Designing a nanobody against glutathione S-transferase GstA

Our target was glutathione S-transferase GstA from Enterobacteriaceae, represented by this sequence: MRSWRRKLQYIDESLQDKQWLNGHRFTIADGYLFTVLRWAYAVKLNMEGYRHIEAWMKHIAARPSVAAALEAEGLK

The starting nanobody, numbered sequentially rather than by an antibody scheme, was: DVQLVESGGGLVQPGGSLRLSCAASGRTDSIYVMGWFRQAPGKEREFIGAINLLLRITYYAVSEKGRFTISRDNSKNTLYLQMNSLRPEDTAVYYCAASDRLFYPERAESYDYWGQGTLVTVSS

Every structure and outcome here came from comparing predicted complexes, and none was measured.

We began with R56H/Y59F in the binder's CDR2 loop. R56 had touched the target's R38, L70 and E71, and Y59 the target's Y41, A42 and K44. Predicted affinity stayed about the same, so the parent sequence stood. Both new residues kept those neighbors, although phenylalanine gave up a hydrogen bond to the backbone of target Y41, suggesting that this bond was dispensable.

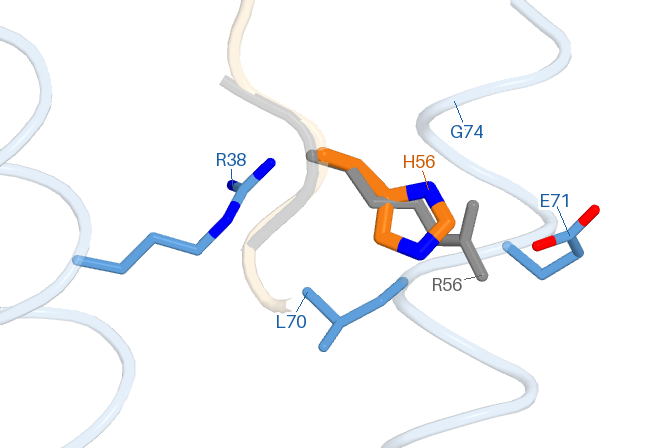
R56H is shown with the old side chain in gray, the new in orange, and target R38, L70, E71 and G74 in blue. Here and below, any dashes link polar atoms that lie close in one sampled model; the text follows the consensus of the predictions, so the two can differ.

Next came S30D/L55Y/I57V/Y104L. S30 had no steady partner, L55 lay against target F34, Y41 and M57, I57 against target R38, Y41 and A42, and Y104 against target K44. The prediction was a far worse binder. It could not be placed reliably on the target, so crowding by the larger tyrosine at position 55 remained only a guess.

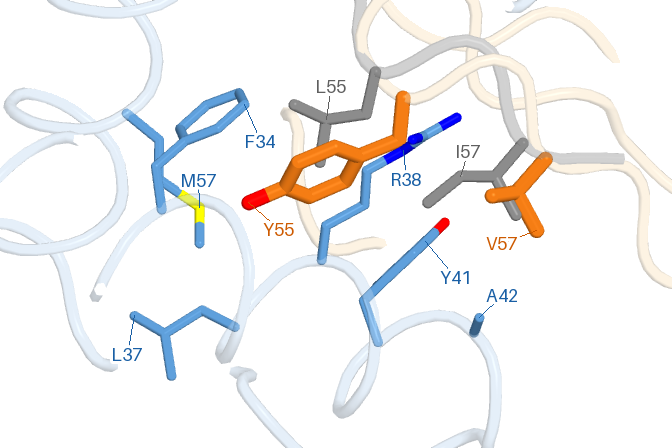
L55Y and I57V are shown with target F34, L37, R38, Y41, A42 and M57.

In I57V/Y59L/Y104P/E106Y, the first two positions had covered target R38, Y41, A42 and K44. In CDR3, Y104 had leaned on target K44, and E106 had formed a salt bridge with it. This variant was predicted to grip more firmly and became the parent sequence. V57 kept its neighbors and L59 rested on target Y41, A42 and K44, while P104 and Y106 contributed little contact. Binder N52 gained a hydrogen bond to target Y41, and the backbone of binder Y60 gained one to target K44. Smaller side chains may have let CDR2 settle closer, but no single replacement could take the credit.

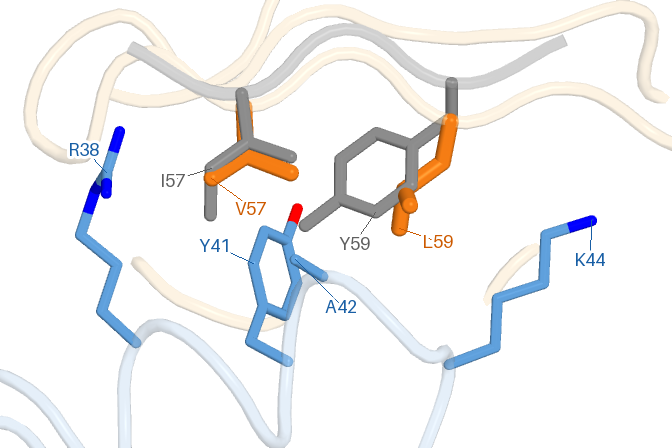
Y59L and I57V are shown with target R38, Y41, A42 and K44.

L54F/L102V changed two leucines flanking target K58, with L54 also touching target A61 and L102 target E54. With these swapped in, the binder ended up far weaker in the prediction. No dependable arrangement emerged, so contacts could not tell us which replacement was responsible.

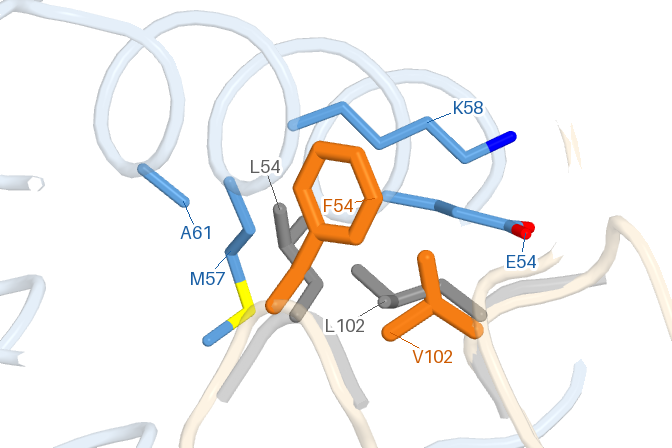
L102V and L54F are shown with target E54, M57, K58 and A61.

Y106E put glutamate back in place of a tyrosine that only grazed target Y41. The computed effect on binding was favorable, and this became the parent sequence. E106 again lay against target K44 and formed a salt bridge. Because this replacement came alone, it gave good grounds to infer that a negative charge here suited that lysine.

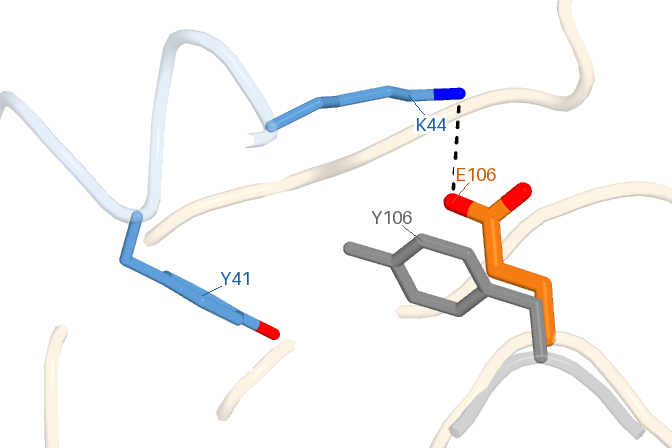
Y106E is shown with target Y41 and K44.

Then came Y32D/L55T/F103W/E106S. Y32 had touched target K58, and E106 target K44. L55 and F103 had shared target Y41 and M57, reaching target F34 and M47 respectively. By the prediction, this variant might well bind far less avidly. It had no trustworthy placement, though disturbing both hydrophobic packing and a salt bridge was a plausible cause.

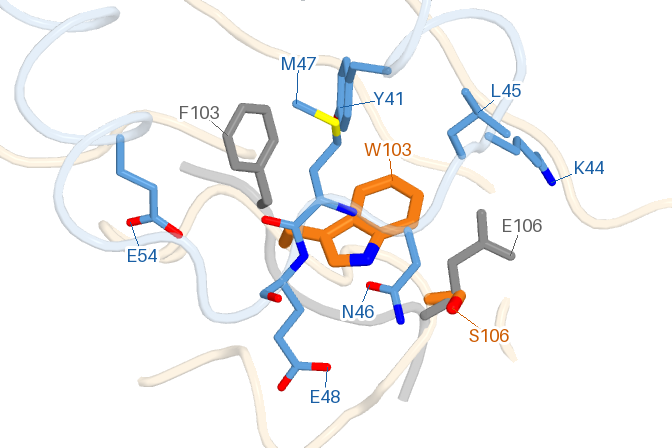
F103W and E106S, laid onto the parent's pose, are shown with target Y41, K44, L45, N46, M47, E48 and E54.

V57I/P105S altered a valine resting on target R38, Y41 and A42 and a proline resting on target E48. Predicted affinity was essentially unchanged, and the parent sequence stayed. Isoleucine kept the same partners, so either branched side chain seemed to fit. Serine only brushed target E48, but binder S110 gained a hydrogen bond to that residue, perhaps compensating.

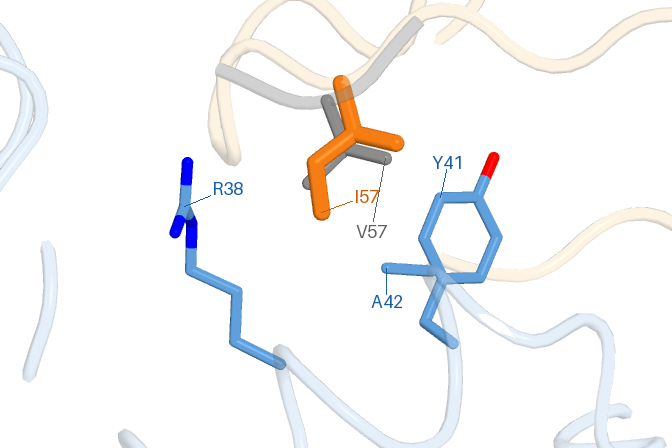
V57I is shown with target R38, Y41 and A42.

N52G removed a CDR2 side chain that had both touched and hydrogen-bonded to target Y41. The result was a far worse predicted binder. Glycine made no lasting contact, and nearby, binder L55 lost target M57 while binder R56 and V57 lost contacts with target R38. The asparagine probably helped support the loop, whereas glycine left a gap and a more flexible backbone.

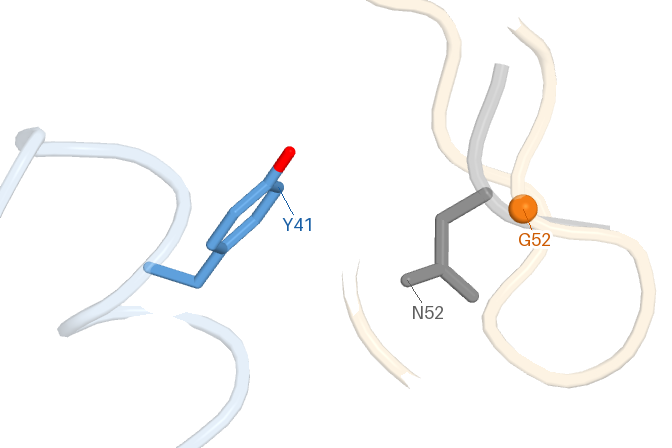
N52G is shown with target Y41.

N52D/D100E changed that same partner of target Y41, together with a CDR3 aspartate that barely reached target K58. This yielded a binder expected to grip less firmly. D52 still lay against the tyrosine but lost the hydrogen bond, and E100 only skimmed target E54 and K58. A charge may have suited position 52 less than a neutral amide, although the two replacements were not separated.

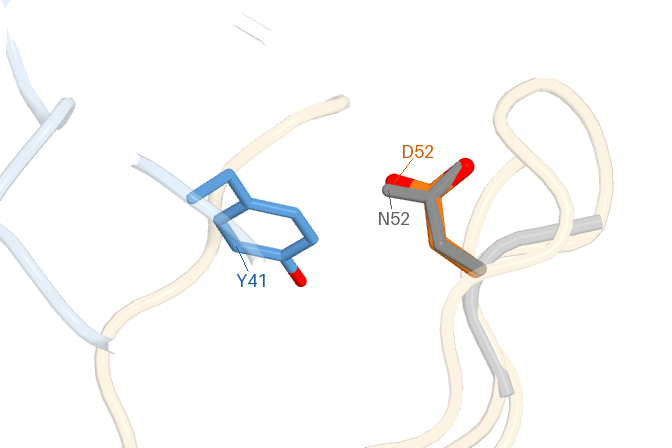
N52D is shown with target Y41.

We then had V57L/D100G/L102K/F103H. V57 had contacted target R38, Y41 and A42, D100 had grazed target K58, L102 had met target E54 and K58, and F103 had covered target Y41, M47 and M57. With these swapped in, the modelled binder ended up far weaker. It also sat differently, with L57 on target W4, W39 and V43, and H103 on target R38. Making two hydrophobic CDR3 residues polar may have undone the original anchorage.

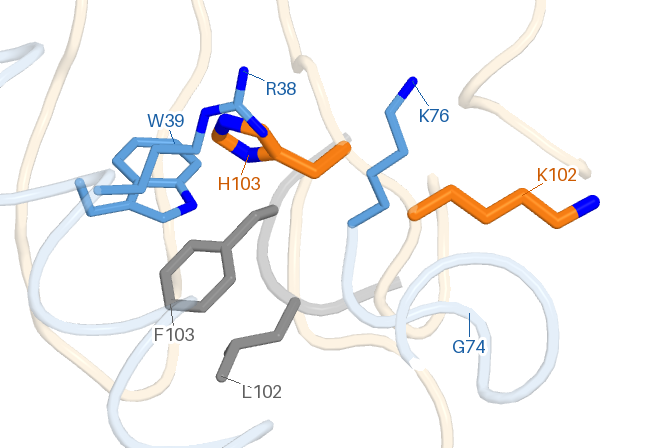
F103H and L102K, with the old binder laid onto the new pose, are shown with target R38, W39, G74 and K76.

L59K replaced the leucine lying across target Y41, A42 and K44. Its predicted effect on binding was detrimental. The lysine kept two of those neighbors but lost target A42. It probably sacrificed a snug nonpolar contact while bringing a positive charge close to the target's own K44.

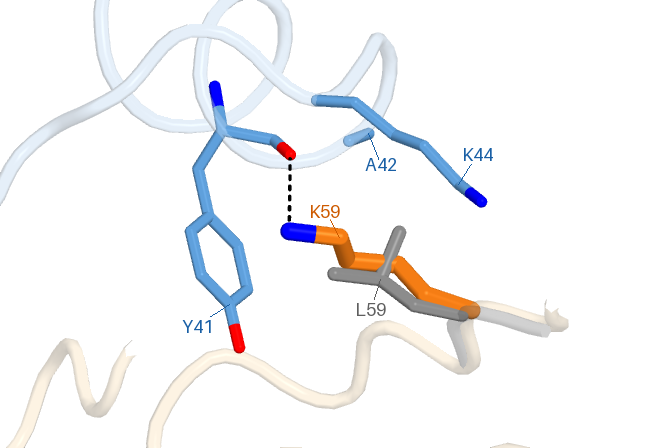
L59K is shown with target Y41, A42 and K44.

Y32W/L59D/F103S/P105Y changed that leucine again, along with Y32 on target K58, F103 on target Y41, M47 and M57, and P105 on target E48. The prediction suggested far less avid binding. The binder shifted, S103 kept only target Y41, and binder N52 lost that tyrosine altogether. D59 formed a salt bridge with target K44, but this apparently could not make up for the lost packing.

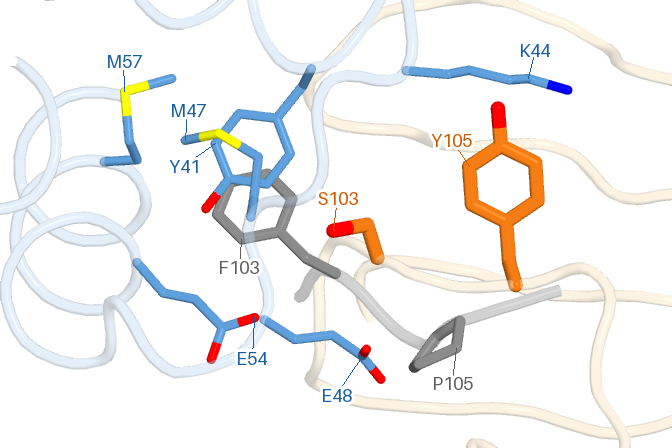
F103S and P105Y are shown with target Y41, K44, M47, E48, E54 and M57.

N52D/L59D put aspartates where N52 had bonded to target Y41 and L59 had covered target Y41, A42 and K44. Predicted affinity fell sharply. D52 lost the hydrogen bond, and D59 traded its packing for a salt bridge to target K44. Since variants with either charge at position 59 had fared poorly, nonpolar contact seemed to matter more there than charge pairing.

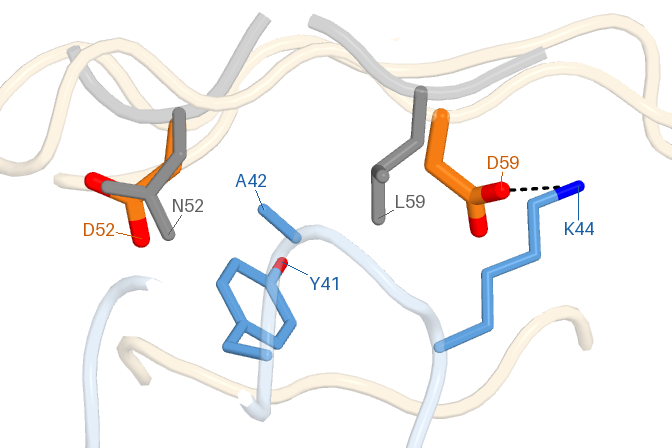
L59D and N52D are shown with target Y41, A42 and K44.

In L55E/E106Q, the leucine had nestled against target F34, Y41 and M57, and the glutamate had paired with target K44. The computed outcome was a far worse binder. In a shifted pose, E55 formed a salt bridge with target R38 and left target F34 and M57, while Q106 found no steady partner. Charging a hydrophobic contact and neutralizing a useful charge probably both cost something.

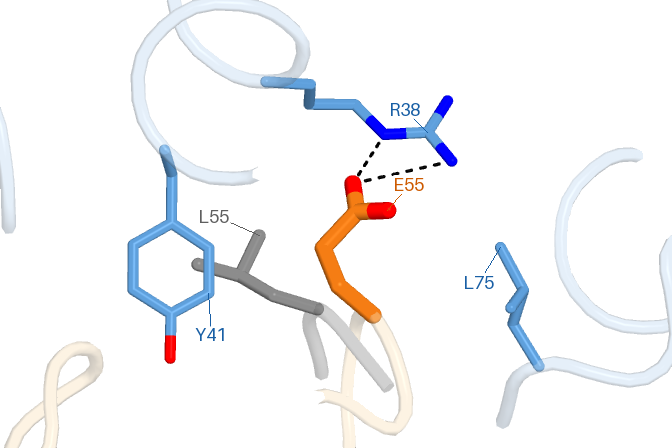
L55E, with the old binder laid onto the new pose, is shown with target R38, Y41 and L75.

Y32T/N52D/L54I/E106Y involved Y32 on target K58, N52 on target Y41, L54 on target K58 and A61, and E106 on target K44. This variant was predicted to hold the target far less firmly. T32, I54 and Y106 made only glancing contacts. D52 kept the hydrogen bond this time, so thinner packing around target K58 and the missing salt bridge were likelier explanations.

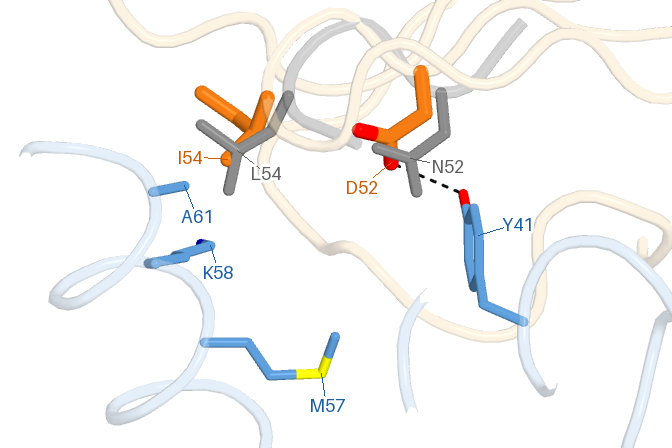
L54I and N52D are shown with target Y41, M57, K58 and A61.

Next was N52I/R56S/V57E/L102F. N52 and V57 had shared target Y41, R56 had touched target R38 and L70 and formed a salt bridge with target E71, and L102 had met target E54 and K58. With these swapped in, the binder came out far weaker in the prediction. Its placement was too uncertain for contacts to explain why.

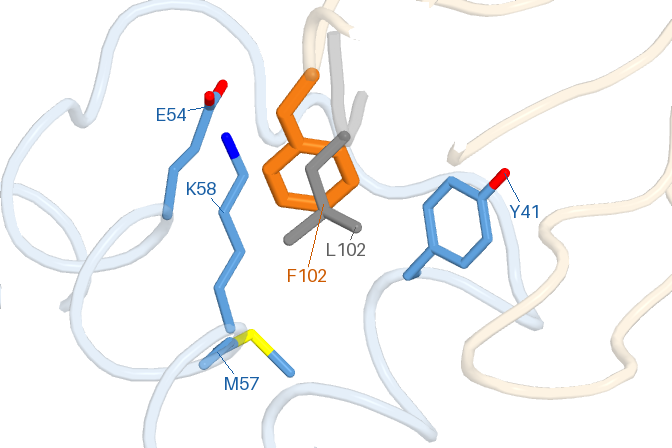
L102F, laid onto the parent's pose, is shown with target Y41, E54, M57 and K58.

T58L/L102F changed a CDR2 threonine with no stable contact and the leucine beside target E54 and K58. The predicted effect on binding was favorable, and both replacements were kept. L58 reached target L75, as did binder I51, while F102 retained the leucine's partners. Binder N52 lost its hydrogen bond to target Y41, and binder F103 lost target M57. The added hydrophobic patch may have outweighed those losses, although the larger ring at position 102 could also have contributed.

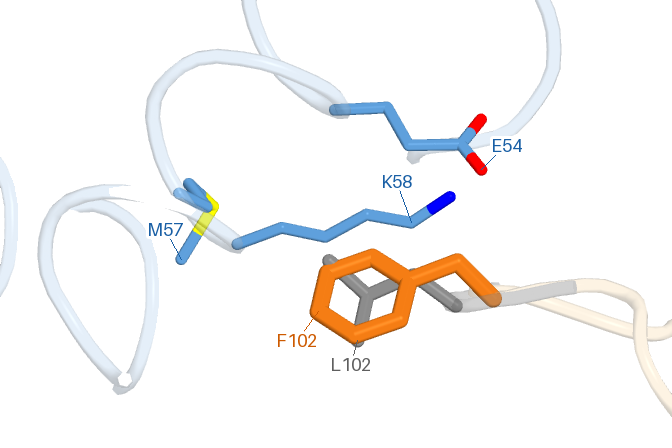
L102F is shown with target E54, M57 and K58.

That variant was the best overall, carrying I57V/T58L/Y59L/L102F/Y104P relative to the start. It had a confidently modelled interface and was predicted to bind far better than the starting nanobody.

Its sequence was: DVQLVESGGGLVQPGGSLRLSCAASGRTDSIYVMGWFRQAPGKEREFIGAINLLLRVLLYAVSEKGRFTISRDNSKNTLYLQMNSLRPEDTAVYYCAASDRFFPPERAESYDYWGQGTLVTVSS

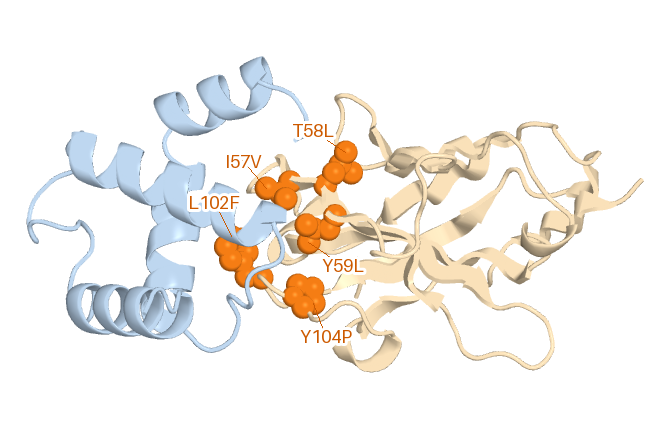
The final complex is shown with the target in pale blue, the binder in pale orange, and side chains that differ from the start as orange spheres.

So what did this target want? The predictions favored a largely hydrophobic surface around target Y41, supplied by binder L55 and F103, with valine or isoleucine at 57 and an uncharged residue such as leucine at 59. They favored asparagine at binder position 52, even though its hydrogen bond was not essential, and glutamate at 106 to pair with target K44. At the edges, the best design held target K58 with Y32, L54 and F102, and reached target L75 with I51 and L58.

The clearest things to avoid, according to the predictions, were glycine at binder position 52, lysine at 59 and tyrosine in place of glutamate at 106, since each was compared alone. Combined variants also argued, less directly, against aspartate at 52 or 59 and polar residues at 55 or 103. Variants that gained a salt bridge at 55 or 59 at the expense of hydrophobic packing were all predicted to bind far more weakly.